Designing a nanobody against a DUF5615 domain-containing protein

The target is a DUF5615 domain-containing protein from Hyphomicrobiales, and the binder is a 115-residue nanobody.

Target sequence: MNFLLDAGVPISVGRTLQEHNHSVIFYPEVLPEKATDLHVCETALRNDAILVAIDGDMRRIANRFGNNPRFDKLSLLHFGCNEALAAKRLTQAMALIEAEWAFKLEKASRRLWFEVTGQYFKTVR

Starting nanobody: QLQLVESGGGLVQAGGSMRLSCAASRNIDNMLLGWHRQAPGKQRELVAKIFFEITEEADSVKGRFTISRDNTKNTVYLQMNSLKVEDTAVYYCAARQGSYSDEYWGQGTQVTVSS

In silico complex, binder last:
């Protein structure tokens, strides 16, 4: 799986994904600091990457791009929990995330949309 | 183990052009790739980087230098136009598997821009 980490995603999340043998890029390292949300979303789509986010930036992306047919196939892993817990919660969710990705790959019309909170996991199919 | 070999350096007149190549020993498709340079008495600095089709050139070379790659040849390029004496340096190719991985370096190629 290819993961593109939004600004503010902790290093521990990135290392956890790498330890599960996934490709992990912290997007501020590969995009200019002034890169638009459109540019980030296009990068994820073109490279069949999962955008990883932890905070309110994804509410803005969802409101702006969720109504755009171009981005309705954007895959997202979102952490709705304390940053100190995110890596632990990710480890607990990793097998389910991988299963959701396998389900996504069965059809070109599918995307992964996965929420990790302190108390539950949520997927949108 | 990844090996990187730079070529294409040499002597060039100011205002001229030069193309550097970096041949990789294996597939580089998903890697973070870049060119760095080190002028005498200065610290090594990033010149350009590429990740898939996304490119960024340093402000000091923007509009003059262009990074590109050919995945079928496992090769990264740096096209250098409108060369200045200030561009004189050893140019290094670099690659990483991901953001949290160690970097591989080439041995470097000398570029000398004469007035």
């Amino acid at each position: 799986m290819n993961f593109l980490l939004d600004a503010g995603v902790p290093i521990s999340v990135g290392r956890t994904l790498q330890e599960h043998n996934h490709s992990v890029i912290f997007y501020p390292e590969v995009l200019p600091e002034k890169a638009t949300d459109l540019h980030v979303c296009e990068t994820a789509l073109r490279n069949d990457a999962i955008l990883v986010a932890i905070d309110g930036d994804m509410r803005r992306i969802a409101n702006r791009f969720g109504n755009n047919p171009r981005f309705d196939k954007l895959s997202l892993l979102h952490f709705g929990c304390n940053e100190a817990l995110a890596a632990k919660r990710l480890t607990q969710a990793m097998a389910l995330i991988e299963a959701e990705w396998a389900f996504k790959l069965e059809k070109a019309s599918r995307r992964l949309w996965f929420e990790v909170t302190g108390q539950y996991f949520k997927t949108v199919r | 183990q990844l090996q990187l070999v730079e070529s294409g350096g040499g002597l060039v007149q100011a205002g001229g052009s030069m193309r550097l190549s970096c041949a990789a020993s294996r597939n580089i498709d998903n890697m973070l790739l870049g060119w760095h340079r080190q002028a005498p008495g200065k610290q090594r600095e990033l010149v350009a980087k590429i990740f898939f089709e996304i490119t960024e050139e340093a402000d000091s070379v923007k509009g003059r230098f262009t990074i590109s790659r050919d995945n079928t040849k496992n090769t990264v390029y740096l096209q250098m136009n409108s060369l200045k004496v200030e561009d004189t340096a050893v140019y290094y190719c670099a690659a990483r598997q991901g953001s949290y991985s160690d970097e591989y370096w080439g041995q470097g190629t000398q570029v000398t821009v004469s007035s």

The target site comprises strand residues N2 to L5 and S23 to F26, helix residues including Q18, E29, V30 and N47, and a few loop residues. Nanobody numbering is sequential along the chain. Every structure and binding outcome here comes from computation rather than experiment.

Each design is made from and compared with the template, the best design so far. The first template is the starting nanobody, which has no reliably modelled position on the target.

1. Is G98S, in CDR3, a gain or a loss for binding? Prediction: seemingly neither; a wash. The variant does adopt a defined pose, with S98 resting against target Q18 and V24 and hydrogen-bonding to Q18 and the V24 backbone. These contacts bring no clear advantage, and the template stays.

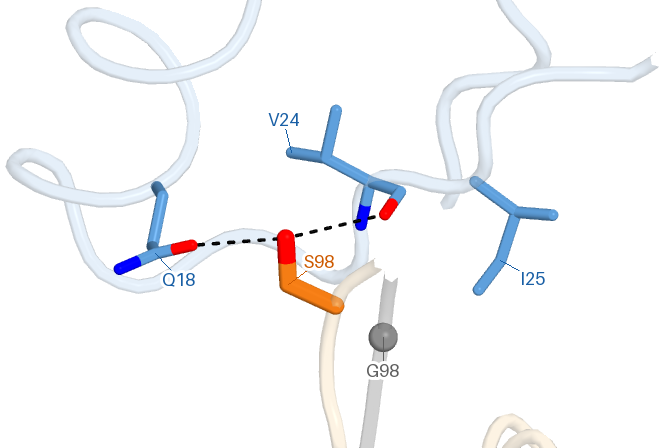
G98S beside target Q18, V24 and I25, with the old residue gray, the new one orange and target residues blue. Here and below, any dashes link polar atoms that lie close in one sampled model; the text goes by what most predictions agree on, which may be fewer bonds.

2. Does the design with F52L in CDR2 and S99Y in CDR3 bind more tightly than the template? Prediction: no, less tightly. Neither it nor the template docks convincingly, so contacts cannot explain the loss or assign it to one substitution. Both are dropped.

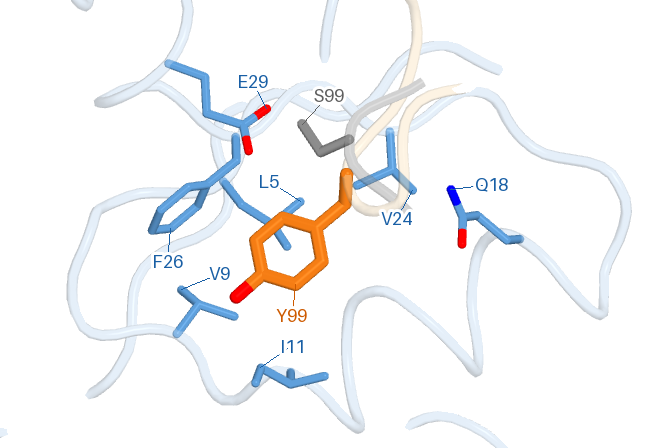
S99Y with target residues including Q18, V24, F26 and E29.

3. Would G98N hurt the binder's grip on the target? Prediction: yes, it would weaken binding. Asparagine adds a polar side chain larger than serine's to CDR3, but without a dependable pose the cause remains open. The template keeps G98.

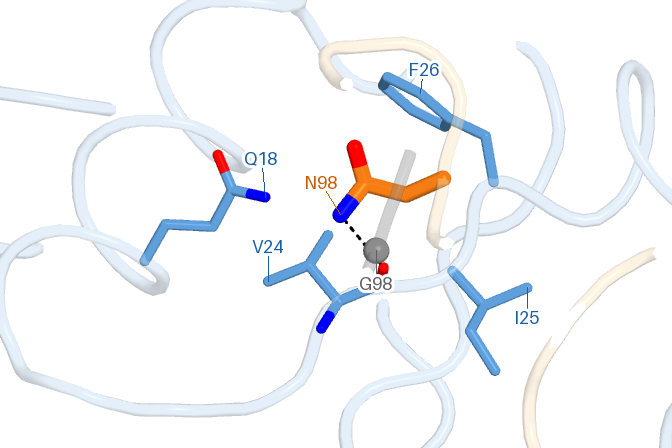
G98N with target Q18, V24, I25 and F26.

4. How do L32W in CDR1 and G98L in CDR3 affect complex formation? Prediction: it is disfavoured. Both add hydrophobic bulk, but the binder's placement is still uncertain and their effects cannot be separated. Neither is kept.

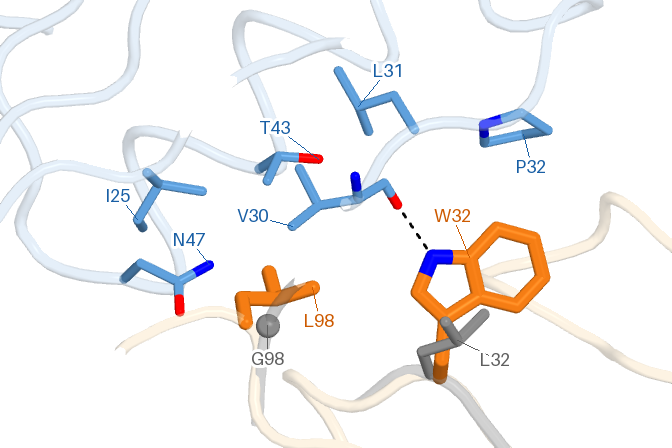
L32W and G98L, with the old binder laid onto the new pose, near target I25, V30, P32 and N47.

5. Is Y100K, in CDR3, a gain or a loss for binding? Prediction: seemingly a loss. An aromatic ring gives way to a flexible, positively charged chain, with no trustworthy pose to show why that matters. Y100 stays.

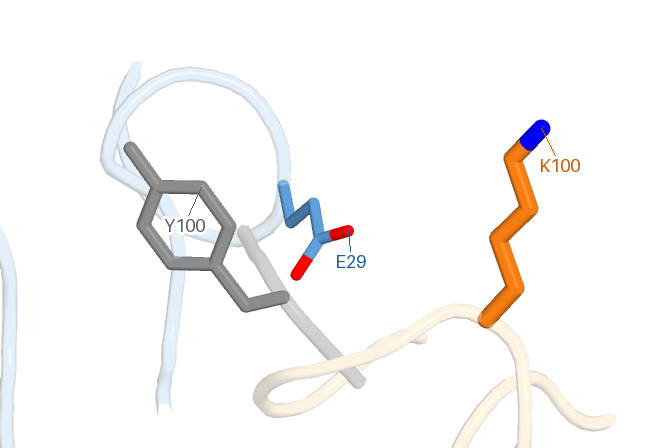
Y100K near target E29, with the old binder laid onto the new pose.

6. Does the design with F51W and I54T, both in CDR2, bind more tightly than the template? Prediction: yes, more tightly. A defined pose emerges, with W51 against target L4, I25 and V30, while T54 hydrogen-bonds to target N47 through both backbone and side chain. The larger ring plausibly suits the hydrophobic patch and the hydroxyl the polar amide, though the credit belongs to the pair. This becomes the template.

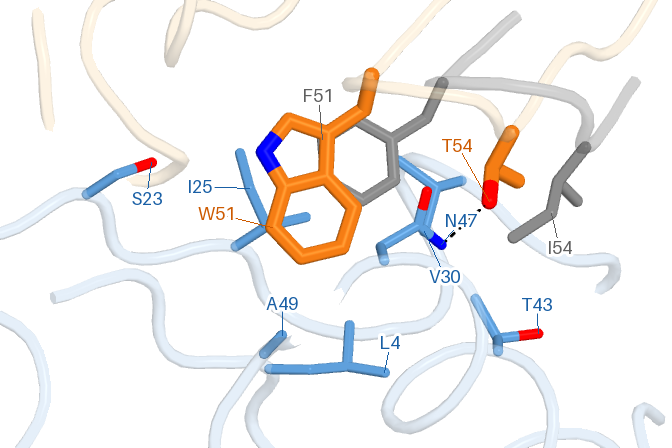
F51W and I54T with target residues including L4, I25, V30 and N47.

7. Would W51R with T54Y hurt the binder's grip? Prediction: yes, it would weaken binding greatly. The pose that held W51 on the hydrophobic patch and T54 at target N47 is no longer reliable. A charge on a nonpolar surface, a bulky ring replacing threonine, or both could be responsible. The template is unchanged.

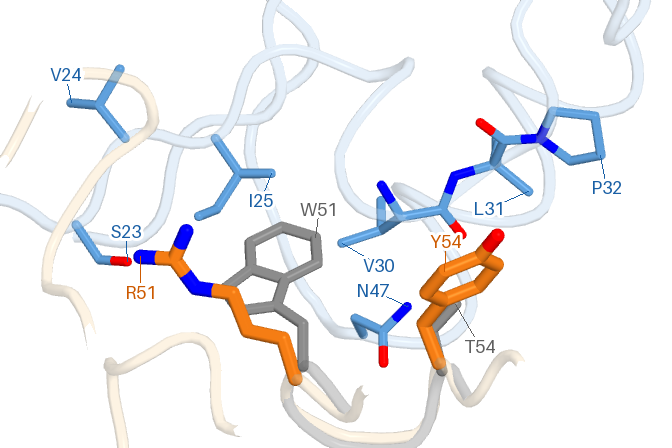
W51R and T54Y, laid onto the earlier design's pose, near target I25, V30 and N47.

8. What does E53D, in CDR2, do to complex formation? Prediction: it leaves it essentially unaffected. E53 makes a backbone hydrogen bond to target N47, whereas the shorter D53 only grazes that residue. The bond appears dispensable here, but with no gain the template retains E53.

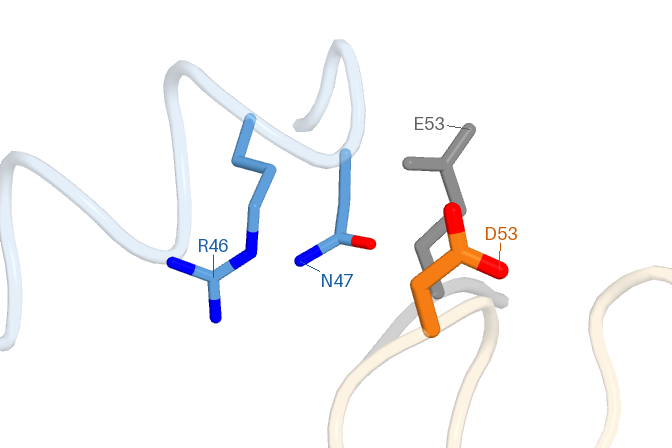
E53D with target R46 and N47.

9. Is F52L on its own a gain or a loss for binding? Prediction: seemingly a large gain. Leucine lies against target N2 and N47, just as phenylalanine does. The differences appear elsewhere: binder W51 gains a hydrogen bond to target S23, and the binder's S99 backbone gains one to target Q18. The smaller side chain may let the loops settle more closely. F52L joins the template.

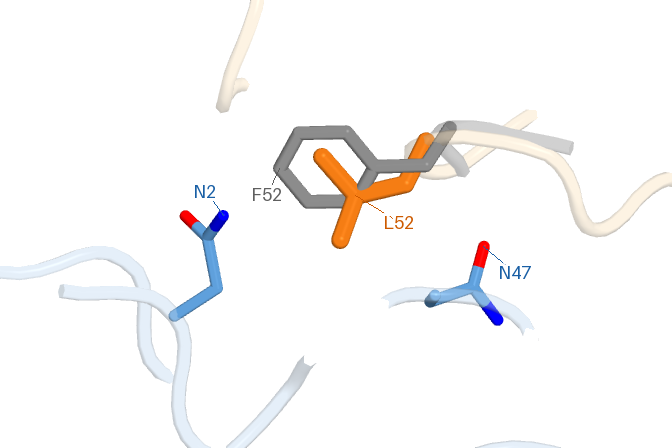
F52L with target N2 and N47.

10. Does the design with T54N and Y100I bind more tightly than the template? Prediction: no, far less tightly. N54 still touches target T43, but its hydrogen bond goes to R46 instead of N47. I100 keeps target I11, G14 and R15 and adds F26, yet loses tyrosine's contacts with L5 and Q18. Binder positions 99, 100 and 101 all lose hydrogen bonds to Q18. A loosened CDR3 is a plausible cause, although T54N may contribute. Both are discarded.

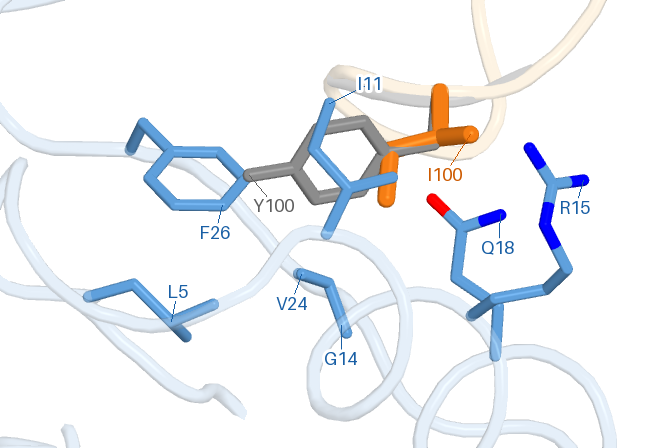
Y100I with target residues including L5, I11, R15, Q18 and F26.

11. Would E56L, in CDR2, hurt the binder's grip? Prediction: no, it would improve it. Glutamate has no consistent partner, while leucine reaches target V30 and P32, probably extending the hydrophobic interface. Binder K49 also turns its contact with target E29 into a salt bridge, though binder S99 loses its backbone bond to target Q18. E56L is carried forward.

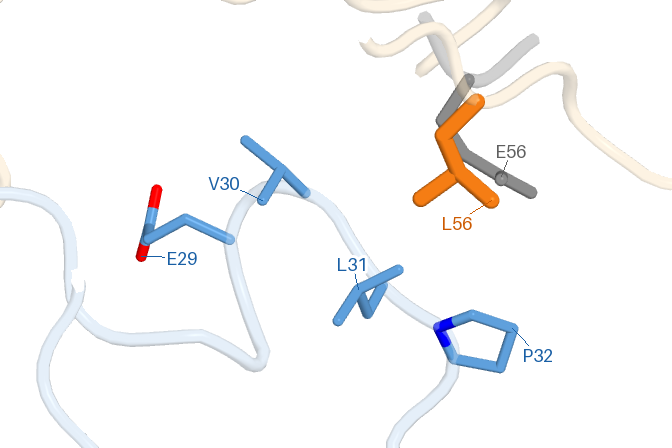
E56L with target E29, V30, L31 and P32.

12. How do W51F and Y100F affect complex formation? Prediction: it is strongly disfavoured. F51 keeps target I25 and V30 but loses L4 and the hydrogen bond to S23. F100 picks up target V24 and F26 but loses L5 and the backbone bond to Q18. Binder S99 trades contact with target I25 for a bond to E29, which loses its contact with binder L32 and its salt bridge with K49. Aromatic character alone seems insufficient at one or both positions. The template stands.

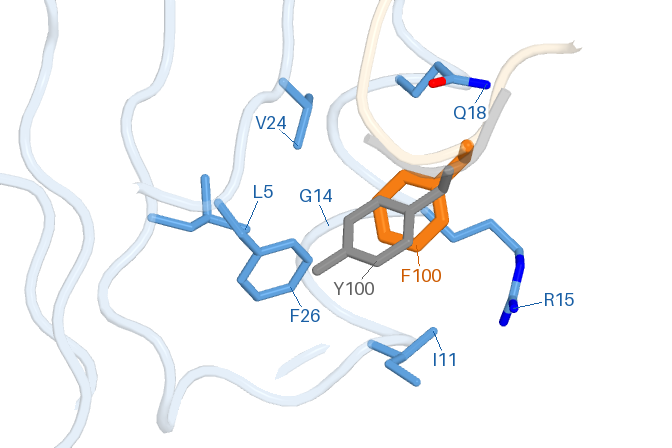
Y100F with target residues including L5, Q18, V24 and F26.

13. Is S99Y on its own a gain or a loss for binding? Prediction: seemingly a loss. Backbone pairing with target V24 survives, but tyrosine leans on F26 and E29, giving up serine's contact with I25 and its hydrogen bond to the F26 backbone. Binder K49 loses its salt bridge, W51 its bond to target S23, and Y100 its contact with target L5, suggesting that the ring displaces its neighbours. S99 is retained.

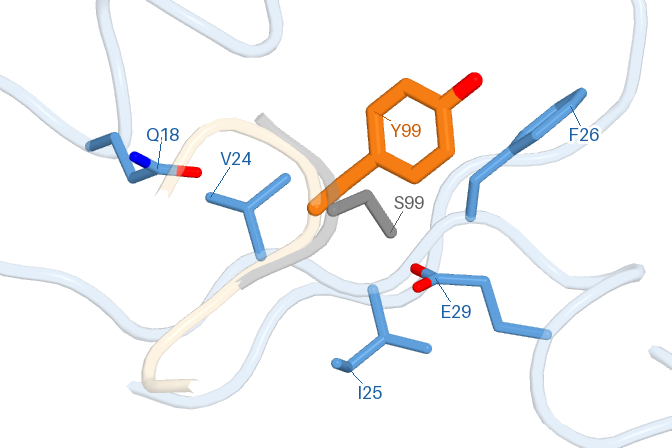
S99Y with target Q18, V24, I25, F26 and E29.

14. Does the L52D design bind more tightly than the template? Prediction: no, far less tightly. Leucine sits against target N2 and N47, whereas with aspartate the binder cannot be placed reliably. Although those neighbours are polar, partly burying a charge between them may be costly. L52 stays.

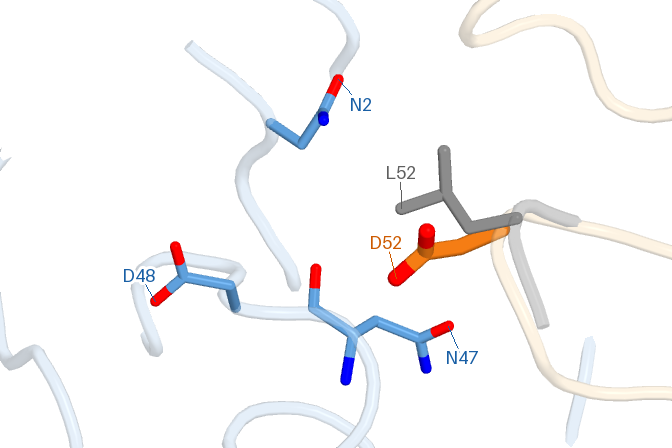
L52D, laid onto the earlier design's pose, with target N2, N47 and D48.

15. Would R96K with G98S, both in CDR3, hurt the binder's grip? Prediction: no, it would improve it. Lysine preserves arginine's salt bridge with target E29. Where glycine only brushes the surface, S98 nestles against target Q18 and V24 and hydrogen-bonds to the H22 and V24 backbones. Binder W51 adds target N2 and F3, and binder L56 adds target L31, while binder S99 loses target I25 and binder Y100 loses target Q18. Serine's bonds may help, but G98S alone is neutral in design 1, so neither substitution can take sole credit. Both enter the template.

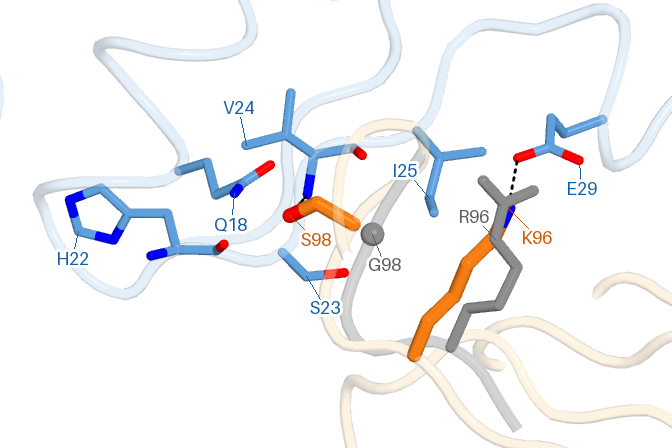
G98S and R96K with target residues including Q18, H22, V24 and E29.

16. What does K49H, in CDR2, do to complex formation? Prediction: it leaves it about the same. Histidine keeps the hydrogen bond to the target E29 backbone but forfeits the salt bridge. Binder W51 gains contact with target A49, and binder Y100 regains its backbone bond to target Q18, perhaps compensating. The template keeps K49.

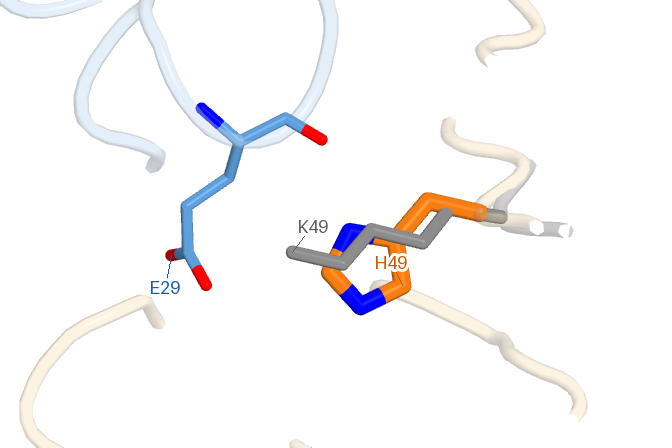
K49H with target E29.

17. Is S98F a gain or a loss for binding? Prediction: seemingly a loss. Phenylalanine keeps target Q18 and V24 and adds G14, R15 and F26, but lacks serine's hydrogen bonds to the target backbone. Binder W51 and Y100 lose target N2 and L5 respectively, and binder Q97 loses its backbone bond to target S23. Broader contact apparently does not repay the lost fit, and S98 stays.

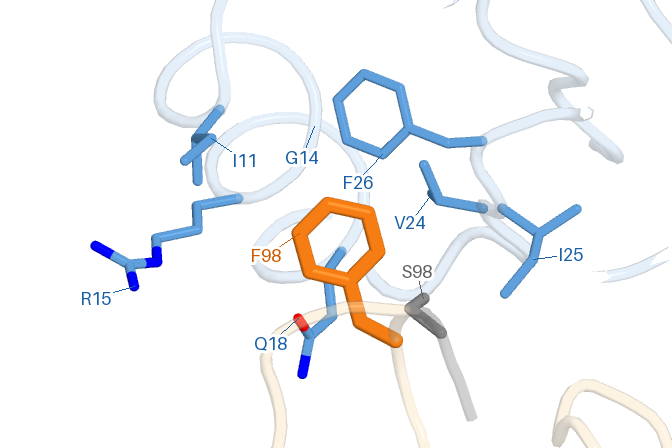
S98F with target residues including G14, R15, Q18, V24 and F26.

The best overall is design 15, which carries F51W, F52L, I54T, E56L, R96K and G98S. It has a confidently modelled interface and is predicted to bind far better than the starting nanobody.

Final sequence: QLQLVESGGGLVQAGGSMRLSCAASRNIDNMLLGWHRQAPGKQRELVAKIWLETTLEADSVKGRFTISRDNTKNTVYLQMNSLKVEDTAVYYCAAKQSSYSDEYWGQGTQVTVSS

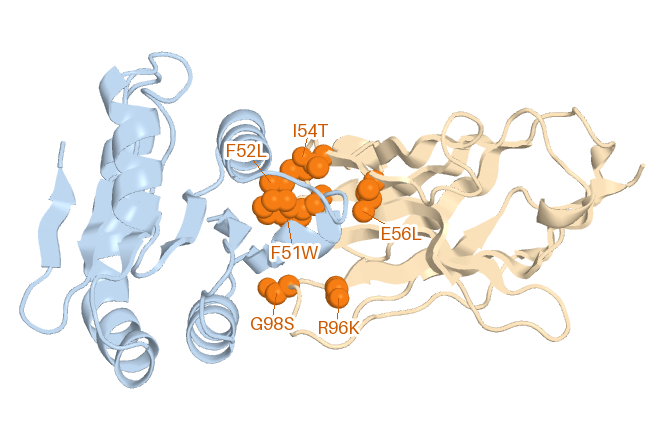
The final complex, with the target pale blue, the binder pale orange and side chains that differ from the start as orange spheres.

What does this target want from a binder? In CDR2, the predictions favour tryptophan at 51, covering the target's L4, I25 and V30 patch while bonding to S23, and leucine at 56, extending that cover to target P32. At 52 they strongly prefer leucine to either phenylalanine or aspartate. Threonine at 54 supplies a small polar partner for target N47, though its effect is never isolated.

In CDR3, the predictions favour serines at 98 and 99, which hydrogen-bond to the target backbone between H22 and F26, and tyrosine at 100, lying against target L5, I11, G14 and R15. Binder K49 and K96 pair with target E29, although histidine serves about as well at 49.

The predictions argue against large aromatic rings at 98 or 99 and a negative charge at 52. Every design replacing W51 or Y100 also fares worse, mostly with a second substitution alongside, so both are best preserved.